The target is CutA, the divalent-cation tolerance protein, from Alteromonadales, and the binder is a nanobody; each chain is numbered sequentially.

Target sequence: MDTACYLVLTTFPDQDSAQDFAQQVVEKKLAACVNILPQLRSVYRWQDKIESSQEVQLQIKTNLRCINPLQCFLRKEHPYDCPEYIALPIEQGASDYLKWLNDSLQ
Starting binder sequence: QVQLQESGGGLVQAGGSLRLSCAASGTISKKNLMGWYRQAPGKEREFVATIYYNGIAKYADSVKGRFTISRDNAKNTVYLQMNSLKPEDTAVYYCAVVVYRGPGAAHYEEYWGQGTQVTVSS

Every structure here, and every verdict on binding, is computed from predicted complexes; nothing has been measured at the bench.

I'm sorry to bother you, but could you say whether Y52G/Y100K is a favourable change for binding the target? No, it is predicted to be highly unfavourable. In the working design, here the starting one, Y52 in CDR2 hydrogen-bonds to the target's D14 and packs on its S17 and P79, while Y100 in CDR3 packs on the target's P13 and Y80. The mutant settles into no reliable predicted placement, so its new contacts can't be read. Losing two aromatic side chains at once probably matters, but the pair can't be split. The working design stays as it was.

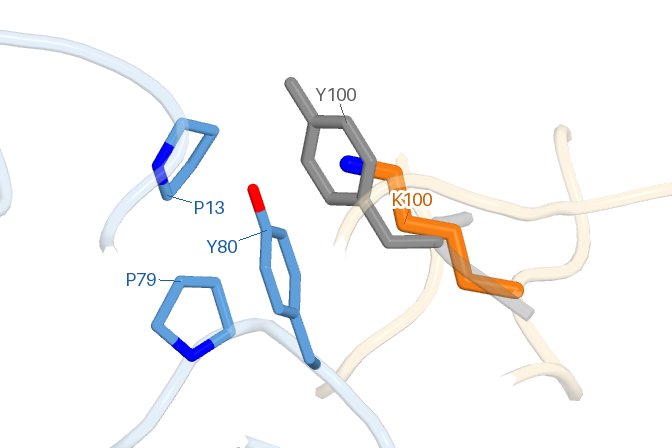
Close-up of Y100K, with the old side chain in gray, the new one in orange and the target's P13, P79 and Y80 in blue. The close-ups each come from a single predicted structure, whose polar contacts are dashed; a bond that most other predictions lack is treated as absent in the text.

Does I56V/K58S bring about stronger binding than that of the working design? Yes, far stronger binding is predicted. Both mutations sit in CDR2. I56 packs on the target's D20; V56 touches both D16 and D20. K58 only grazes D16, whereas S58 hydrogen-bonds to it. A small hydroxyl side chain seems to suit this acidic spot, though the two mutations are not tested apart. Both are carried forward.

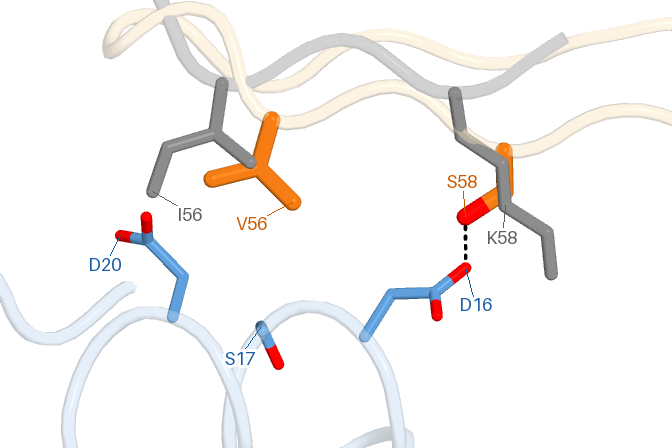
Close-up of I56V and K58S beside the target's D16, S17 and D20.

What does Y53F/A106G do to binding? It is predicted to strengthen it. In CDR2, Y53 hydrogen-bonds to the backbone of the target's E77 and packs on P79; F53 gives up that bond and packs on both residues. In CDR3, A106 packs on the target's E51 and its backbone bonds to Y44; G106 drops the packing, and its backbone bonds to Y44 and S53. The hydroxyl at 53 appears dispensable as long as the ring remains. Both mutations join the working design.

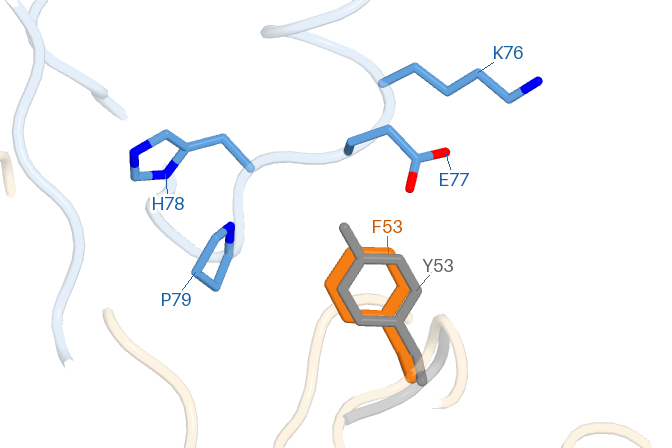
Close-up of Y53F with the target's K76, E77, H78 and P79.

Would G104W/A105K be considered an affinity-maturing change? No, predicted affinity stays about flat. Both positions are in CDR3. G104 hardly contacts the target, while W104 packs on its S42 and Y44. K105 keeps A105's contacts with P13, E55 and Y80 and adds a hydrogen bond to the backbone of P13. Elsewhere, though, F53 loses P79, R101 loses its salt bridge with the target's D81, and P103 loses Y44. The gains and losses may simply offset each other. The working design is kept unchanged.

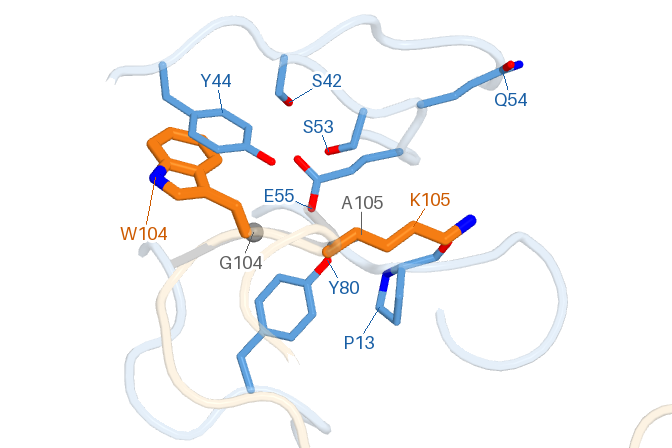
Close-up of G104W and A105K with the target's P13, S42, Y44, S53, Q54, E55 and Y80.

How does N54M/G106D alter the way the binder recognises the target? Recognition is predicted to worsen. In CDR2, N54 hydrogen-bonds to the target's E77; M54 can only pack on E77 and P79. In CDR3, G106 bonds through its backbone to Y44 and S53, whereas D106 packs on E51 and S53 and bonds to the backbone of S52. That puts D106's negative charge close to the target's E51, a likely source of repulsion, though M54 may share the blame. Neither mutation is kept.

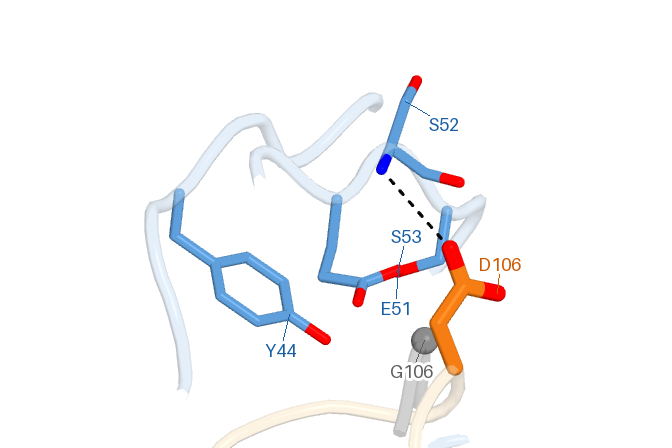
Close-up of G106D with the target's Y44, E51, S52 and S53.

Would you be so kind as to tell me whether the F53N/A105F mutant binds the target more tightly or more loosely than the working design does? More loosely, by prediction. F53 in CDR2 packs on the target's E77 and P79, and N53 holds on to neither. In CDR3, A105 sits against P13 and E55, with backbone bonds to E55 and Y80; F105 moves to Y44 and W46, with a backbone bond to S53. The salt bridge from R101 to D81 also goes. Small, polar asparagine is probably a poor stand-in for a ring, but the larger F105 changes too much for the blame to be assigned. The working design stands.

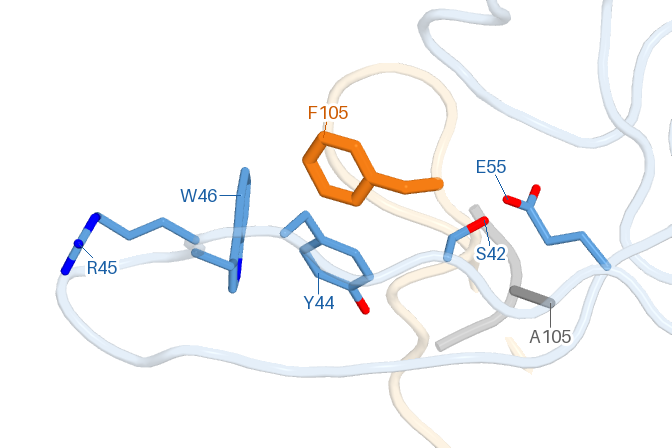
Close-up of A105F, the old binder laid onto the new pose, with the target's S42, Y44, R45, W46 and E55.

I'm sorry to trouble you again, but is R101Y/G106N a favourable change for binding the target? No, it is predicted to be unfavourable. Both mutations are in CDR3. R101 forms a salt bridge with the target's D81; Y101 packs on W46 instead. G106's backbone bonds to Y44 and S53 give way to side-chain bonds from N106 to Y44 and to the backbone of S52. An uncharged tyrosine can't replace the salt bridge, which may explain part of the loss. The mutant is set aside.

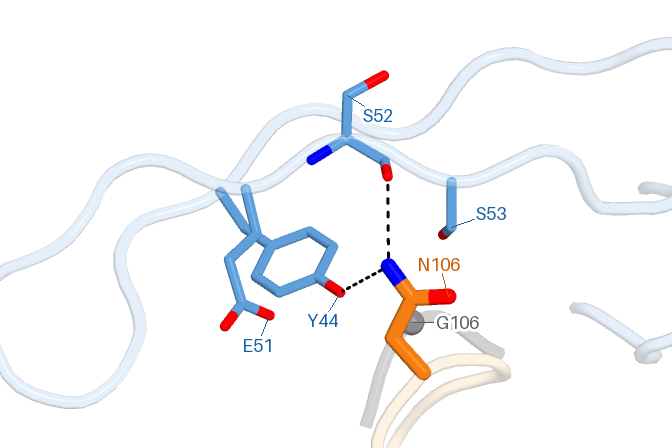
Close-up of G106N with the target's Y44, E51, S52 and S53.

Does Y52R/G106H bring about stronger binding than that of the working design? No, binding is predicted to weaken greatly. Y52 in CDR2 bonds to the target's D14 and packs on D14, S17 and P79; G106 in CDR3 makes backbone bonds to Y44 and S53. The mutant has no dependable predicted placement, so what R52 and H106 do is unknown. Arginine's positive charge near D14 evidently doesn't rescue the pair. The working design is untouched.

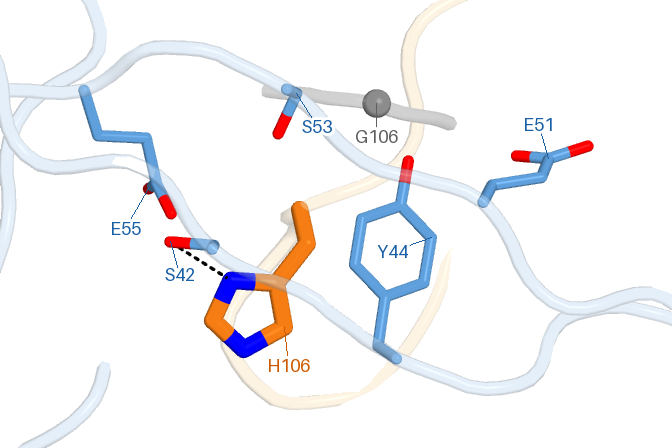
Close-up of G106H with the target's S42, Y44, E51, S53 and E55.

What does Y52G/Y100I do to binding? It is predicted to weaken it severely. Y52 brings its bond to the target's D14 and its packing on D14, S17 and P79, and Y100 packs on P13 and Y80. Once more the model finds no trustworthy placement. I100 is greasy but not aromatic, and G52 has no side chain at all, so either could be at fault. Neither mutation is carried forward.

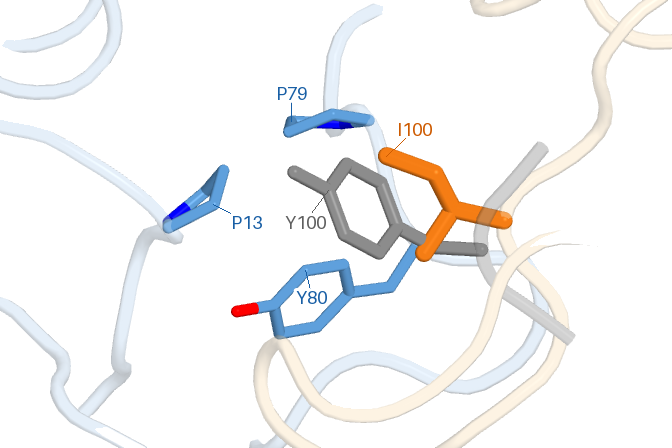
Close-up of Y100I with the target's P13, P79 and Y80.

Would S58K/G104W be considered an affinity-maturing change? No, it is predicted to erode affinity badly. S58 in CDR2 hydrogen-bonds to the target's D16, and K58 makes no lasting contact. In CDR3, G104 hardly meets the target, while W104 packs on Y44, W46 and E55. Y52 loses D14 and P79 as packing partners, and F53 loses P79. W104 was roughly neutral beside K105, so suspicion leans towards K58, without proof. The working design keeps S58 and G104.

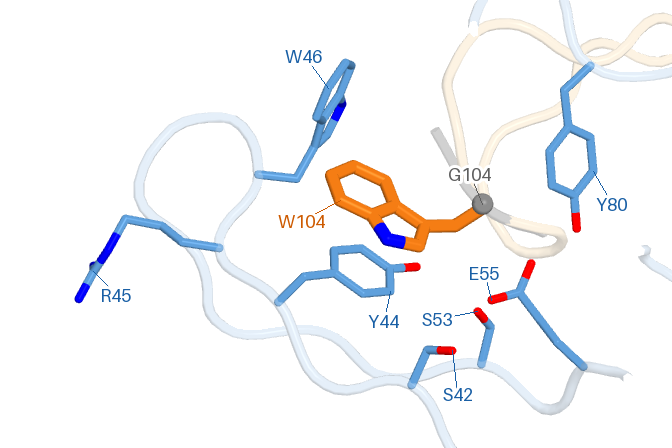
Close-up of G104W with the target's S42, Y44, R45, W46, S53, E55 and Y80.

How does Y52I/P103M alter the way the binder recognises the target? Recognition is predicted to become much worse. In CDR2, Y52 gives up its bond to the target's D14 and its packing on D14, S17 and P79; I52 rests on D16 and D20 instead. In CDR3, P103 packs on Y44 and W46, while M103 packs on W46 and C82. R101 loses its salt bridge with D81. Isoleucine's side chain cannot hydrogen-bond, a plausible part of the cost. The working design remains.

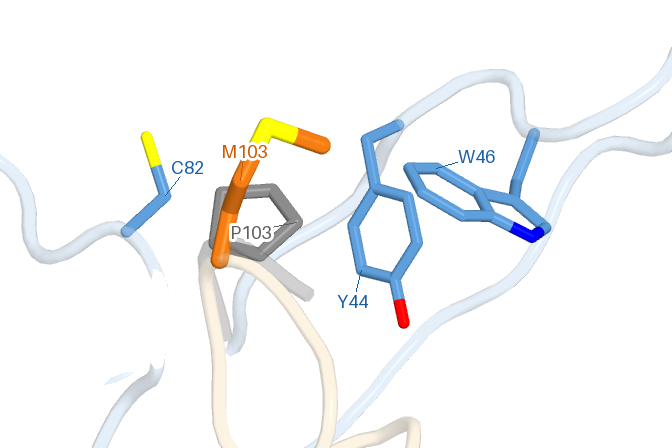
Close-up of P103M with the target's Y44, W46 and C82.

Would you kindly tell me whether the Y52W/G102F mutant binds the target more tightly or more loosely than the working design does? Much more loosely, the prediction says. W52 keeps the bond to the target's D14 and the packing on D14, S17 and P79, and even adds P13. In CDR3, G102 barely meets the target, while F102 packs on W46 and C82. Meanwhile K31 and F53 lose P79, and P103 loses Y44. The contacts at 52 don't explain so large a fall; the bulk of F102 may disturb its neighbours. Neither mutation is adopted.

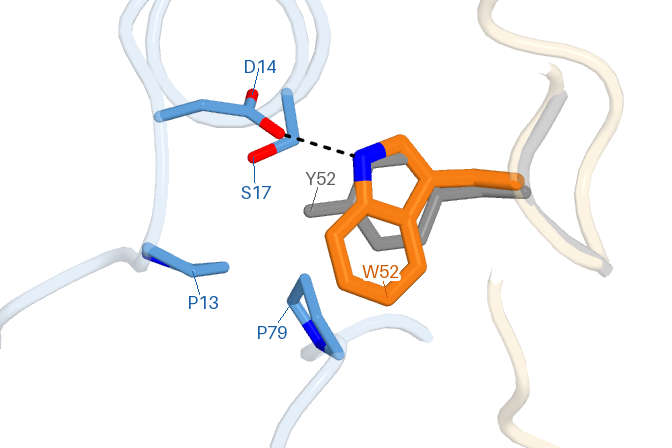
Close-up of Y52W with the target's P13, D14, S17 and P79.

Forgive me for asking, but is Y52F/G102S a favourable change for binding the target? No, it is predicted to be strongly unfavourable. F52 packs on the target's P13, D14, S17 and P79 but loses the bond to D14, having no hydroxyl to make it. S102 packs on W46, which G102 only brushes. P103 loses Y44, and A105 loses P13 and its backbone bond to E55. The missing hydroxyl probably hurts, but S102 may too. The working design holds its place.

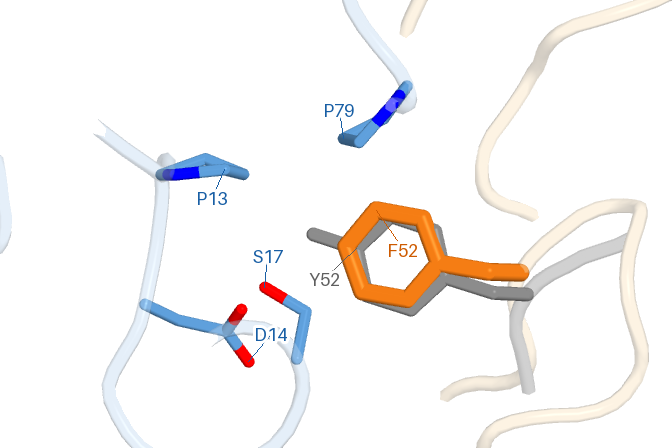
Close-up of Y52F with the target's P13, D14, S17 and P79.

Does G102S/A105S bring about stronger binding than that of the working design? No, weaker binding is predicted. Both mutations are in CDR3. S102 again packs on the target's W46. A105 leaves P13, E55 and Y80 behind, and S105 packs on Y44 with a backbone bond to S53. R101 loses its salt bridge with D81, and P103 loses both Y44 and W46. Small as the mutations are, the loop's contacts shift widely, and the contacts don't show which one is responsible. The mutant is dropped.

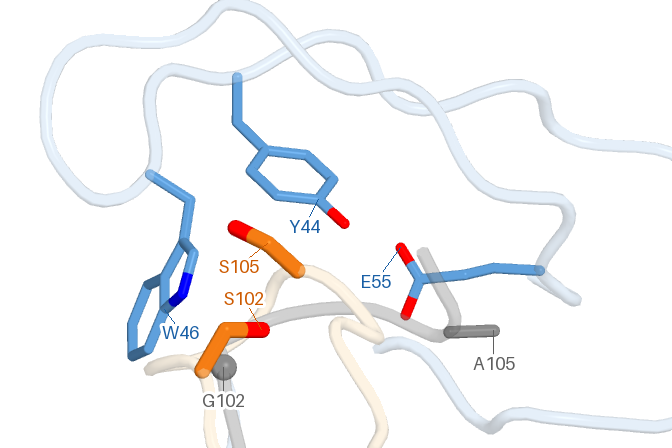
Close-up of G102S and A105S, the old binder laid onto the new pose, with the target's Y44, W46 and E55.

What does G102A/P103Y do to binding? It is predicted to weaken it. In CDR3, A102 packs on the target's Y80 and forms a backbone bond with C82. P103 packs on Y44 and W46, but Y103 packs only on C82. A105 loses P13 and its backbone bonds to E55 and Y80. Tyrosine is aromatic, yet here it leaves the aromatic pair that proline touches; its greater size may be the trouble, though A102 could contribute. Both mutations are left out.

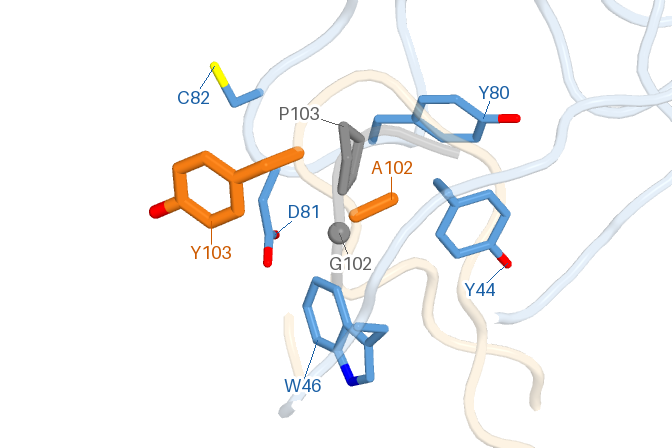
Close-up of G102A and P103Y with the target's Y44, W46, Y80, D81 and C82.

Would Y100W/H107S be considered an affinity-maturing change? Yes, it is predicted to mature affinity. In CDR3, Y100 packs on the target's P13 and Y80; W100 packs on both, adds P79 and forms a backbone bond with D81. H107 packs on W46 and hydrogen-bonds to E51; S107 still packs on W46 and bonds to Y44 through both side chain and backbone. Tryptophan's larger aromatic surface plausibly helps, but the two mutations come as a pair. Both enter the working design.

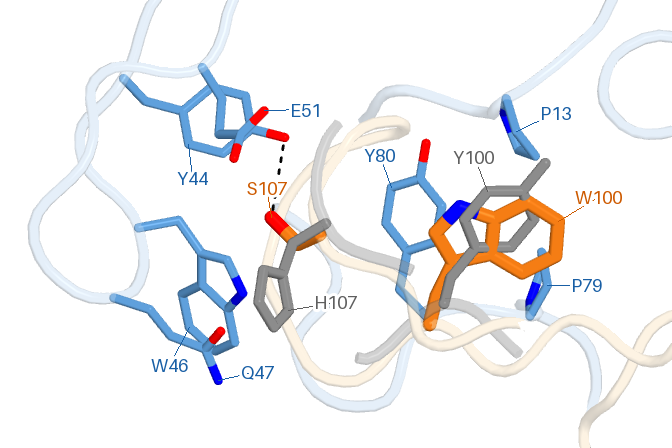
Close-up of Y100W and H107S with the target's P13, Y44, W46, Q47, E51, P79 and Y80.

That mutant is the best design overall, predicted to bind far better than the starting one. It carries Y53F, I56V, K58S, Y100W, A106G and H107S.

Final binder sequence: QVQLQESGGGLVQAGGSLRLSCAASGTISKKNLMGWYRQAPGKEREFVATIYFNGVASYADSVKGRFTISRDNAKNTVYLQMNSLKPEDTAVYYCAVVVWRGPGAGSYEEYWGQGTQVTVSS

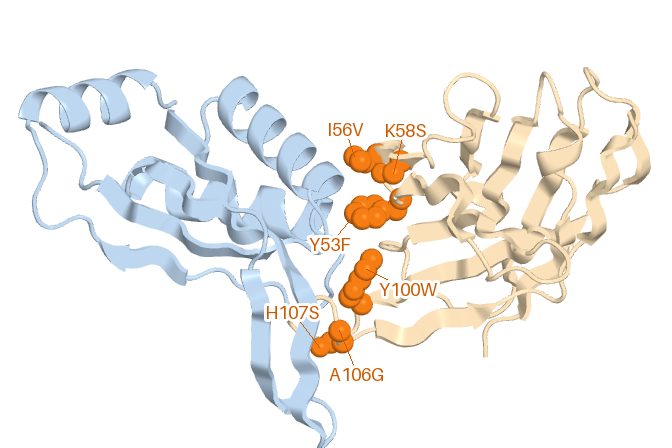
The whole final complex, target in pale blue and binder in pale orange, with the side chains that differ from the start as orange spheres.

So what does this target want from a binder? In CDR2, the predictions favor tyrosine at 52, set against the target's D14, S17 and P79. Every replacement there fares far worse, even tryptophan, which keeps the bond to D14, though each arrives with a second mutation. Position 53 favors a ring against E77 and P79, and asparagine at 54 can bond to E77. Small V56 and S58 suit the acidic D16 and D20, while lysine at 58 looks risky.

In CDR3, position 100 favors a large aromatic against P13, P79 and Y80. Arginine at 101 offers D81 an opposite charge, and proline at 103 fits Y44 and W46 better than methionine or tyrosine seems to. Glycine is the safest choice at 102 and 106: every larger side chain tried at 102, and aspartate, asparagine or histidine at 106, comes with a loss. Alanine at 105 is best left alone, since phenylalanine and serine accompany losses and lysine brings no gain. Serine at 107 looks promising beside Y44 and W46. What to avoid is a negative charge near E51, bulk at 102, and the loss of the tyrosine at 52. Because the mutations were tested in pairs, most of these lessons remain likely rather than settled.